A binder for this putative bacterial sensory transduction regulator from Corynebacterium faces a site made mostly of β-strands, where hydrophobic side chains lie among charged, largely acidic ones. The chemical problem is to cover the greasy surface without stranding the charges beside it.

The target sequence is: MSTEFPLVTPERLTHILAGYGVVPEIDGDYLAAELDGLFLLMQIQAPQVMRMAVIRENVPIAAERFPELEAWSGFSNRMSMFGKTVVGSDADSGVFVRRDCAFPIRNGASDEQLQEWIDAGFESAFELFDALRFDLNLP

The starting binder, a 70-residue helical miniprotein, is: MNISDEEFEKMVEELLRVLRMMEKAKGEPSDPLMAFFLSFLFPDLDDEEQAAVLEEVRKIRKEEKKKKKK

Backbone model:
Amino acid sequence: MSTEFPLVTPERLTHILAGYGVVPEIDGDYLAAELDGLFLLMQIQAPQVMRMAVIRENVPIAAERFPELEAWSGFSNRMSMFGKTVVGSDADSGVFVRRDCAFPIRNGASDEQLQEWIDAGFESAFELFDALRFDLNLP
Amino acid sequence: MNISDEEFEKMVEELLRVLRMMEKAKGEPSDPLMAFFLSFLFPDLDDEEQAAVLEEVRKIRKEEKKKKKK
Repeated sequence: MSTEFPLVTPERLTHILAGYGVVPEIDGDYLAAELDGLFLLMQIQAPQVMRMAVIRENVPIAAERFPELEAWSGFSNRMSMFGKTVVGSDADSGVFVRRDCAFPIRNGASDEQLQEWIDAGFESAFELFDALRFDLNLP
Repeated sequence: MNISDEEFEKMVEELLRVLRMMEKAKGEPSDPLMAFFLSFLFPDLDDEEQAAVLEEVRKIRKEEKKKKKK
């Protein structure tokens, strides 16, 4: 196996997240954090992939509109070139949206690649949440 | 086809790890998101497998909360 760049590690991810003002909880190859009321979960699935999920709780949509949100997420996923959207609901806790991304790490990653990947993951989530608010006419 | 007892225990343990990590990160219980975390961790589970793992994790989390209230 030929590796062009250093291995992806929780320490390297923590350094990049610090630039976002985020200090993650770490357990093995999992990292978890909160950023501006959103939740971040990262997983290093060695050796092949790093996964990143950004989760929004308490989406301000009435529970009876959940089928509309599901349809919207299906459309979003069919049109998306990057990432996957998952939606859910709970009768007591409300509506949730999650944006998933995965990045190839088999050959390691440079610091610039990691930065770009994490930036893209957050940007994908923020753009999704803005589009959701606009398309579903939410506050 | 069937999940072994060892695989089931591992899935329960992994979901508990993630729930506890998110609870620390959030400062509040993350239990409403457990199905999201499970589908993220083990996306290939069928509905019966998912329900079984979630039920076991709910039981464990419920017992943990009883202990904390004391």

Every structure and binding effect described here is a computed prediction, and none has been measured. Substitutions are always in the binder and are made in the working design, the best one so far.

## Design 1: M22F and F37Y

Binder M22, in the first helix, touches target A32 and F39; binder F37, in the second, touches target L41 and I55. M22F and F37Y together leave predicted binding about where it was, and neither is kept. The new phenylalanine also reaches target L41, while the tyrosine leaves that residue and hydrogen-bonds to target E57. These changes may offset each other.

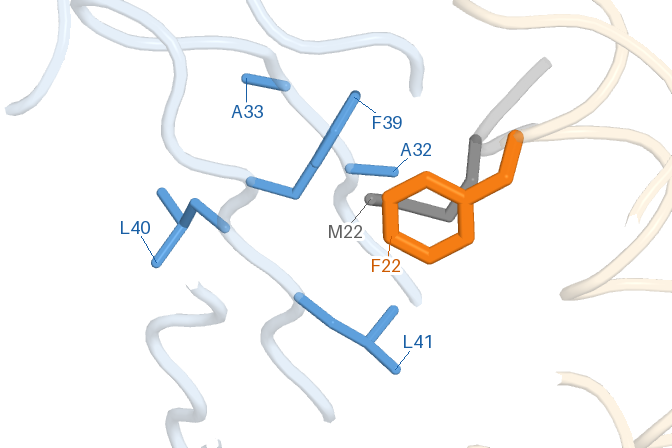
M22F near target A32, F39 and L41, with the old side chain gray, the new one orange and target residues blue. Dashes in these pictures mark polar contacts in a single prediction; the description keeps to bonds found in a majority of the models.

## Design 2: A25D and F36M

Binder A25 rests against target A32 and A33, and binder F36 spreads over target V86 to G88 and F96 to R98. For A25D with F36M, the computed result is a loss relative to the working design. The aspartate finds no lasting partner, and the methionine covers a smaller patch, though it reaches target I55. A carboxylate plausibly suits this acidic neighborhood poorly, but either substitution could be responsible.

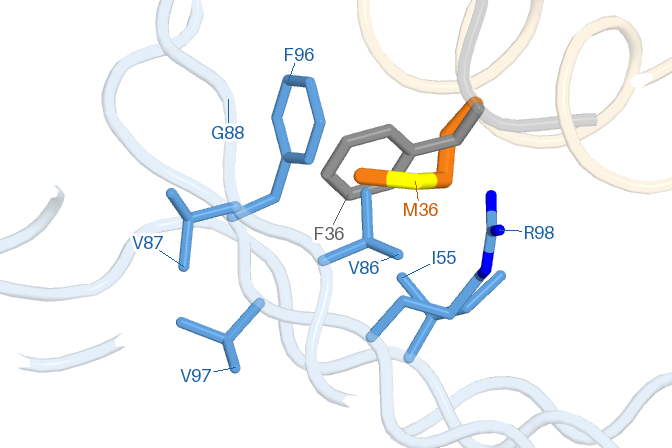
F36M with target I55, V86, F96 and R98.

## Design 3: E14Q and F37H

Binder E14 hydrogen-bonds to target Y30, and binder F37 lies against target L41 and I55. Predicted affinity after E14Q and F37H is reduced. The complex cannot be modelled reliably, so the new contacts are unknown. Histidine may be too polar for those aliphatic neighbors, though E14Q could also contribute.

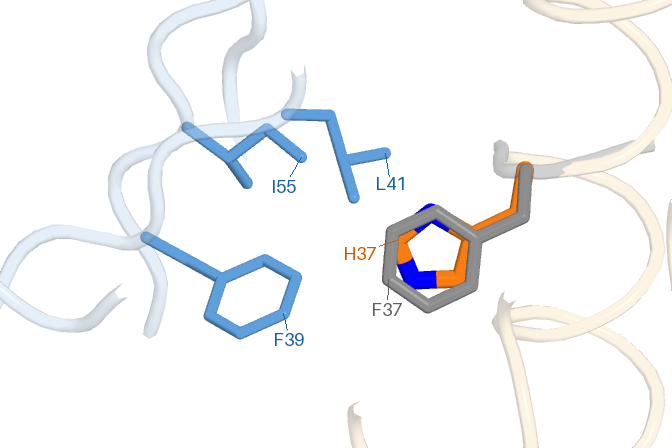
F37H with target F39, L41 and I55.

## Design 4: M21L

Binder M21 nestles among target I26, D27, Y30, L31 and A32. After M21L, the expected affinity is about the same, and the starting sequence remains the working design. Leucine keeps these neighbors and adds target E25, while binder L33 loses touch with target E57. One hydrophobic side chain seems to stand in for another.

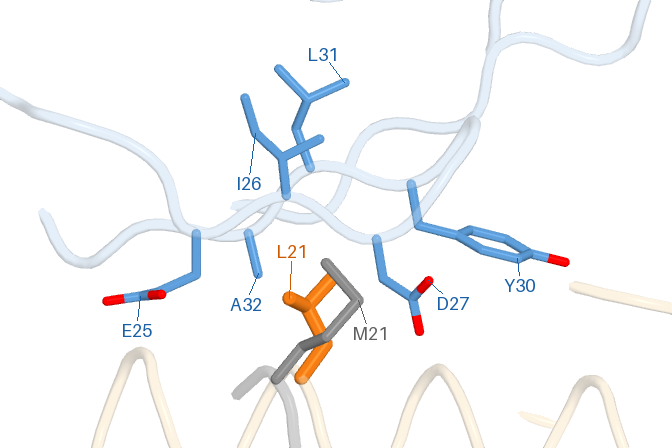
M21L with target E25 to D27 and Y30 to A32.

## Design 5: E28R and F40W

Binder E28, in a loop, has no steady partner; binder F40 contacts target L41, R51, A53, R98 and D100. The predicted effect of E28R with F40W is favorable, and both enter the working design. The arginine forms a salt bridge with target E57. The tryptophan gives up target D100 but extends to Y30, M42 and Q43, keeping the backbone hydrogen bond to R51. Charge complementarity and a broader ring are both plausible causes, and this pair cannot separate them.

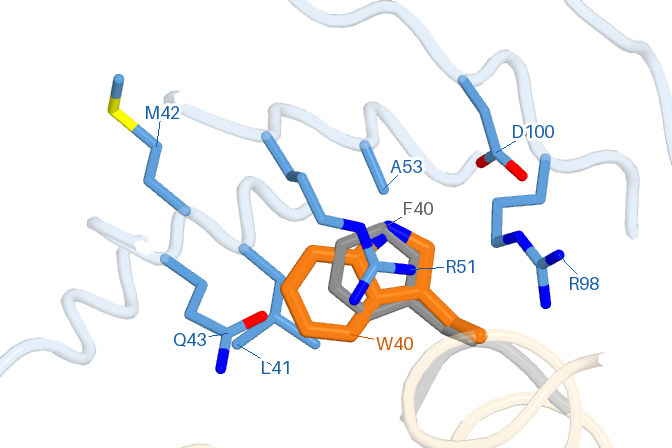
F40W with target L41, M42, Q43, R51, A53, R98 and D100.

## Design 6: K26L

Binder K26, in the first helix, leans on target F39 and pairs with E57. Placed in the working design, K26L leaves modelled binding essentially unmoved and is not adopted. Leucine touches target E34 and F39, and binder L33 also reaches F39. Added nonpolar contact may compensate for the lost salt bridge.

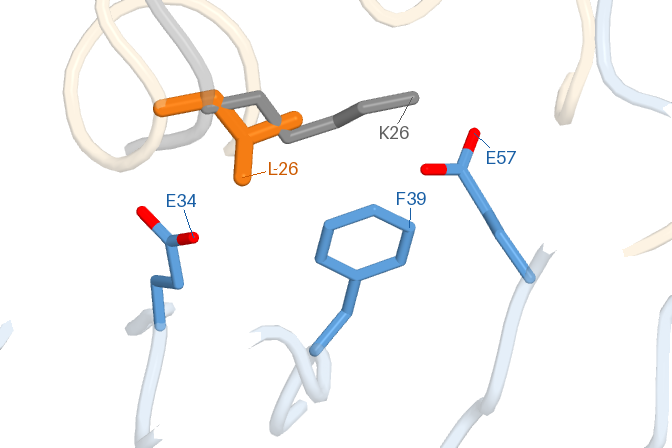
K26L with target E34, F39 and E57.

## Design 7: M21L

Binder M21 still sits between target I26, D27 and Y30 to A32, now in a binder carrying R28 and W40. For M21L, the predicted result is a gain over the working design, and it is carried forward. Leucine again adds target E25. Its own contacts match those in design 4 and do not explain the different outcome; the benefit may depend on the surrounding sequence.

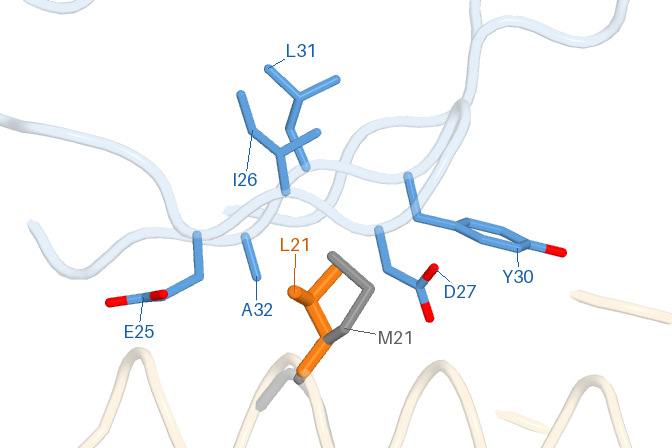
M21L beside target E25, I26, D27, Y30, L31 and A32.

## Design 8: K24R

Binder K24, in the first helix, lies against target E25. Computed affinity after K24R is essentially unchanged, so lysine stays. Arginine makes a salt bridge with target E25 and a hydrogen bond to the backbone of I26. Such bonds may gain little over those the same groups make with water.

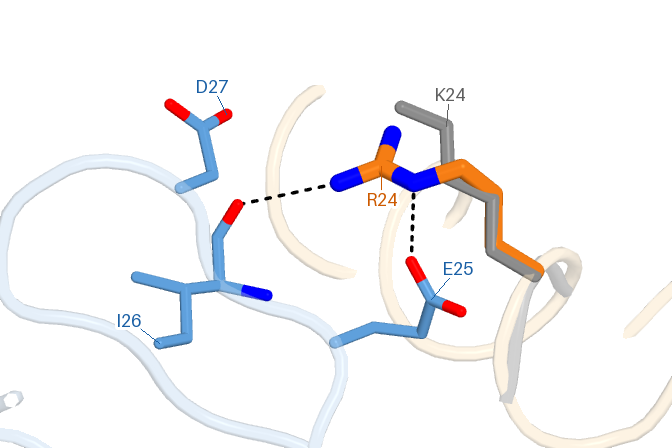
K24R with target E25, I26 and D27.

## Design 9: F36Y and L41I

Binder F36 contacts a patch that includes target I55, V86 and F96, and binder L41 touches target Y30. After F36Y and L41I, the predicted affinity is much lower. No dependable binding arrangement emerges. The added hydroxyl may fit the patch badly, or β-branched isoleucine may disturb the second helix.

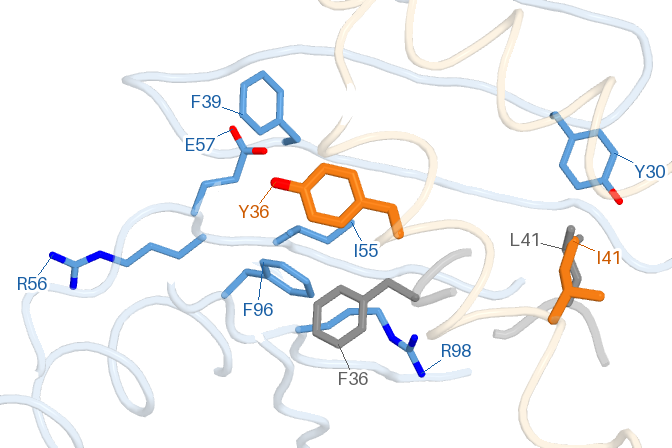
F36Y and L41I laid onto the earlier design's pose, with target Y30, I55, F96 and R98.

## Design 10: L33E and L41I

Binder L33, in the second helix, touches target F96, and binder L41 meets target Y30. L33E with L41I is predicted to be strongly unfavorable. The glutamate hydrogen-bonds to target S93 but sits near the like charge of E57, and the isoleucine only grazes target Y30 and R51. Repulsion is a likely cost, although L41I has now appeared in two large losses and is also suspect.

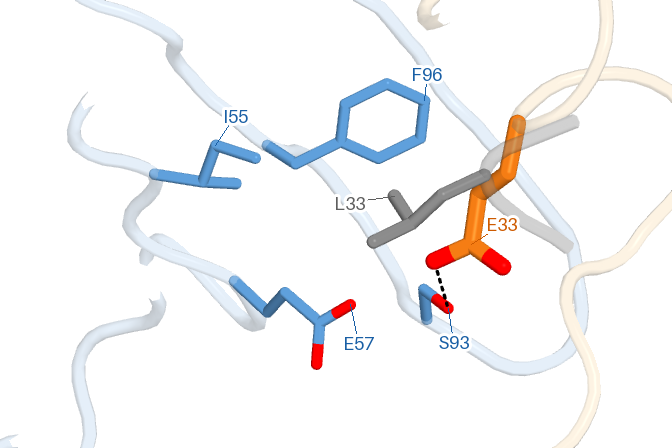
L33E with target I55, E57, S93 and F96.

## Design 11: E14Y and F36R

Binder E14 hydrogen-bonds to target Y30, while binder F36 covers the patch around target V86 and F96. Together, E14Y and F36R shift predicted binding sharply for the worse. The tyrosine scarcely reaches target Y30. The arginine retains only target F96 and the backbone hydrogen bond to R98, and binder S39 loses its own bond to R98. A positive charge near target R98 may be costly, as may the lost bond to Y30.

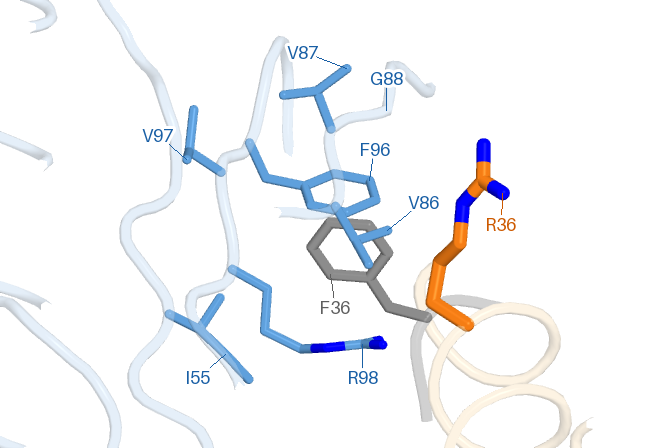
F36R with target I55, V86, F96 and R98.

## Design 12: M22A and F36A

Binder M22 touches target A32, F39 and L41, and binder F36 occupies its patch around target V86 and F96. For M22A with F36A, the modelled result is a gain, and both join the working design. Binder A22 keeps only target F39; binder A36 keeps target I55, F96 and the backbone bond to R98. Binder A25 now reaches target E25 and F39, while binder R28 parts from target E57.

The shorter contact lists do not explain the gain. Small, helix-favoring alanines may let the helices settle better against the strands, but neither substitution is tested alone.

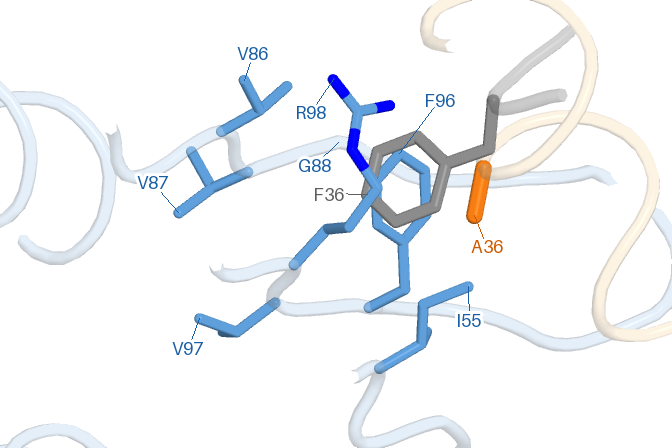
F36A with target I55, V86, F96 and R98.

## Design 13: K26L and S30V

Binder K26 now pairs with target E34 and E57 and touches F39; binder S30, in the loop, has no regular contact. Predicted affinity after K26L and S30V is greatly reduced. The binder's placement becomes uncertain. Since K26L was tolerated earlier, suspicion falls on S30V or the combination, perhaps because valine restricts the loop's shape.

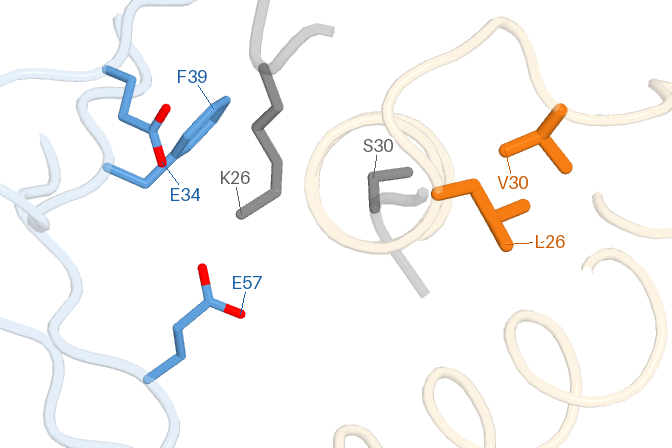
K26L and S30V laid onto the earlier design's pose, with target E34, F39 and E57.

## Design 14: K26L and F37I

Binder K26 bridges target E34 and E57, and binder F37 contacts target F39, L41 and I55. After K26L and F37I, the expected affinity is roughly the same, and neither is retained. The leucine touches target E34 and F39, the isoleucine keeps target F39 and L41, and binder R28 regains target E57. An aliphatic side chain appears adequate at binder position 37.

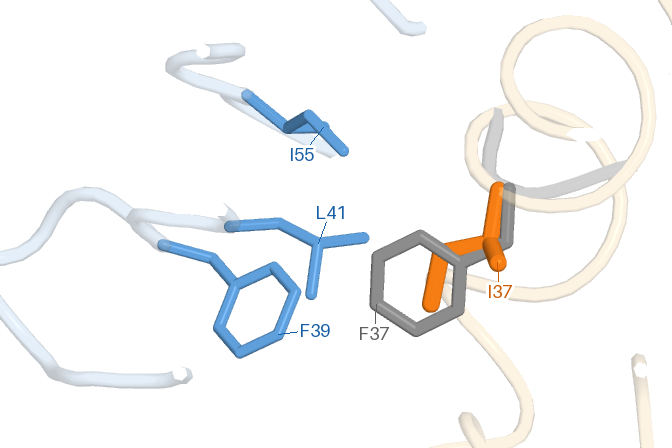
F37I with target F39, L41 and I55.

## Design 15: K26L

Here K26L alone replaces the binder lysine that touches target F39 and pairs with E34 and E57. It has no appreciable predicted effect, and the working design stands. Leucine rests against target E34 and F39, while binder R28 switches from target E34 to E57, possibly filling in for the lysine. This strengthens the inference that the loss in design 13 involves S30V.

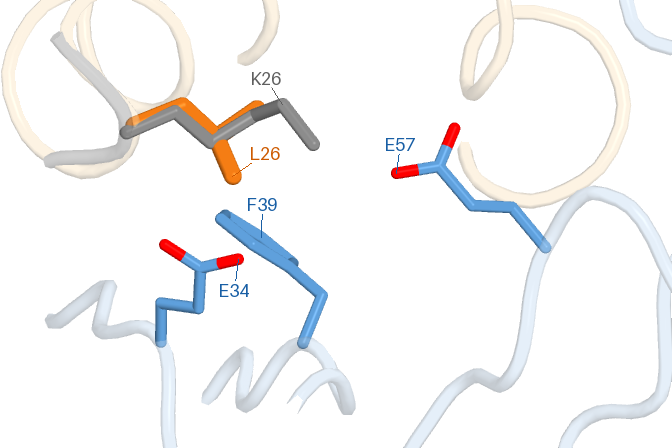
K26L with target E34, F39 and E57.

## Design 16: R17V and K26Y

Binder R17, in the first helix, touches target Y30 and holds D27 through a salt bridge and a backbone hydrogen bond; binder K26 pairs with target E34 and E57. R17V with K26Y shifts computed binding unfavorably, and both are dropped. Valine hardly reaches either of arginine's partners. The tyrosine lies against target A33, E34 and F39, while binder A22 and A25 lose F39 and binder D31 nears the like charge of target D90. Losing the hold on D27 is a plausible cause, as is crowding by the ring.

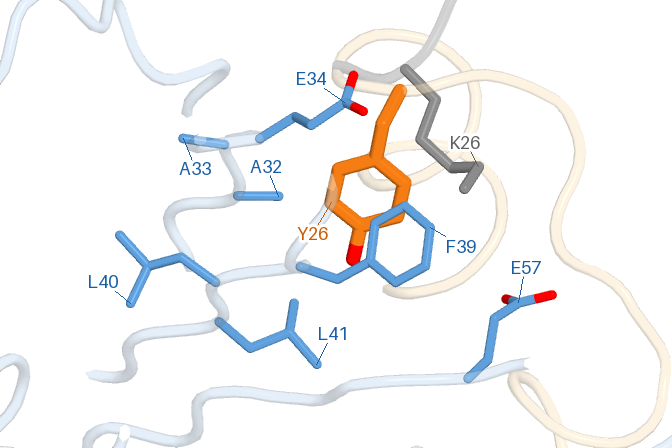
K26Y with target A33, E34, F39 and E57.

## What the predictions favor

The best design overall is design 12, which carries M21L, M22A, E28R, F36A and F40W. It has a confidently modelled interface and is predicted to bind far better than the start.

Its sequence is: MNISDEEFEKMVEELLRVLRLAEKAKGRPSDPLMAAFLSWLFPDLDDEEQAAVLEEVRKIRKEEKKKKKK

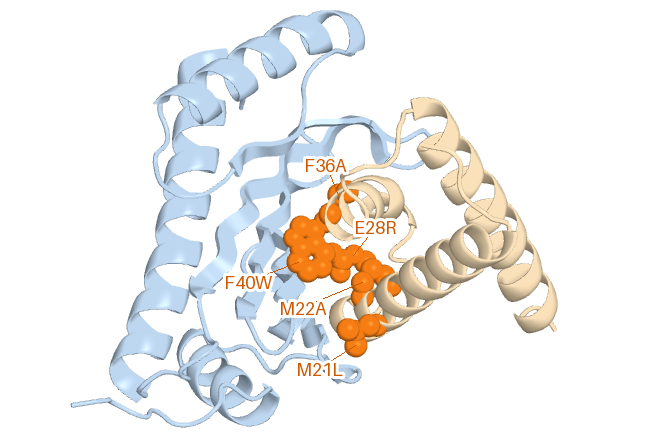
The final complex, with the target pale blue, the binder pale orange and side chains that differ from the start as orange spheres.

The predictions favor a nonpolar center of well-chosen size. Binder L21 fits between target I26 and A32, and binder W40 spans target Y30, L41, A53 and R98. Binder L33 and F37 cover target F39 and I55, with isoleucine also tolerated at 37. Alanines at binder positions 22 and 36, favored as a pair, suggest that more bulk is not always useful.

Around this center, binder E14 and L41 meet target Y30, binder S39 bonds to target R98, and the backbone at binder positions 36 and 40 bonds to target R98 and R51. Basic side chains answer the acids: binder R17 pairs with target D27, binder K26 and R28 with target E34 or E57, and binder R58 with target D90 and D92. Not every salt bridge matters, since leucine can replace binder K26 and K24R adds nothing evident.

The predictions counsel against acids at binder positions 25 and 33, tyrosine or arginine at 36, histidine at 37, replacing E14, and β-branched residues at 17, 30 and 41. Each of these warnings comes from paired substitutions, so the individual blame remains an inference.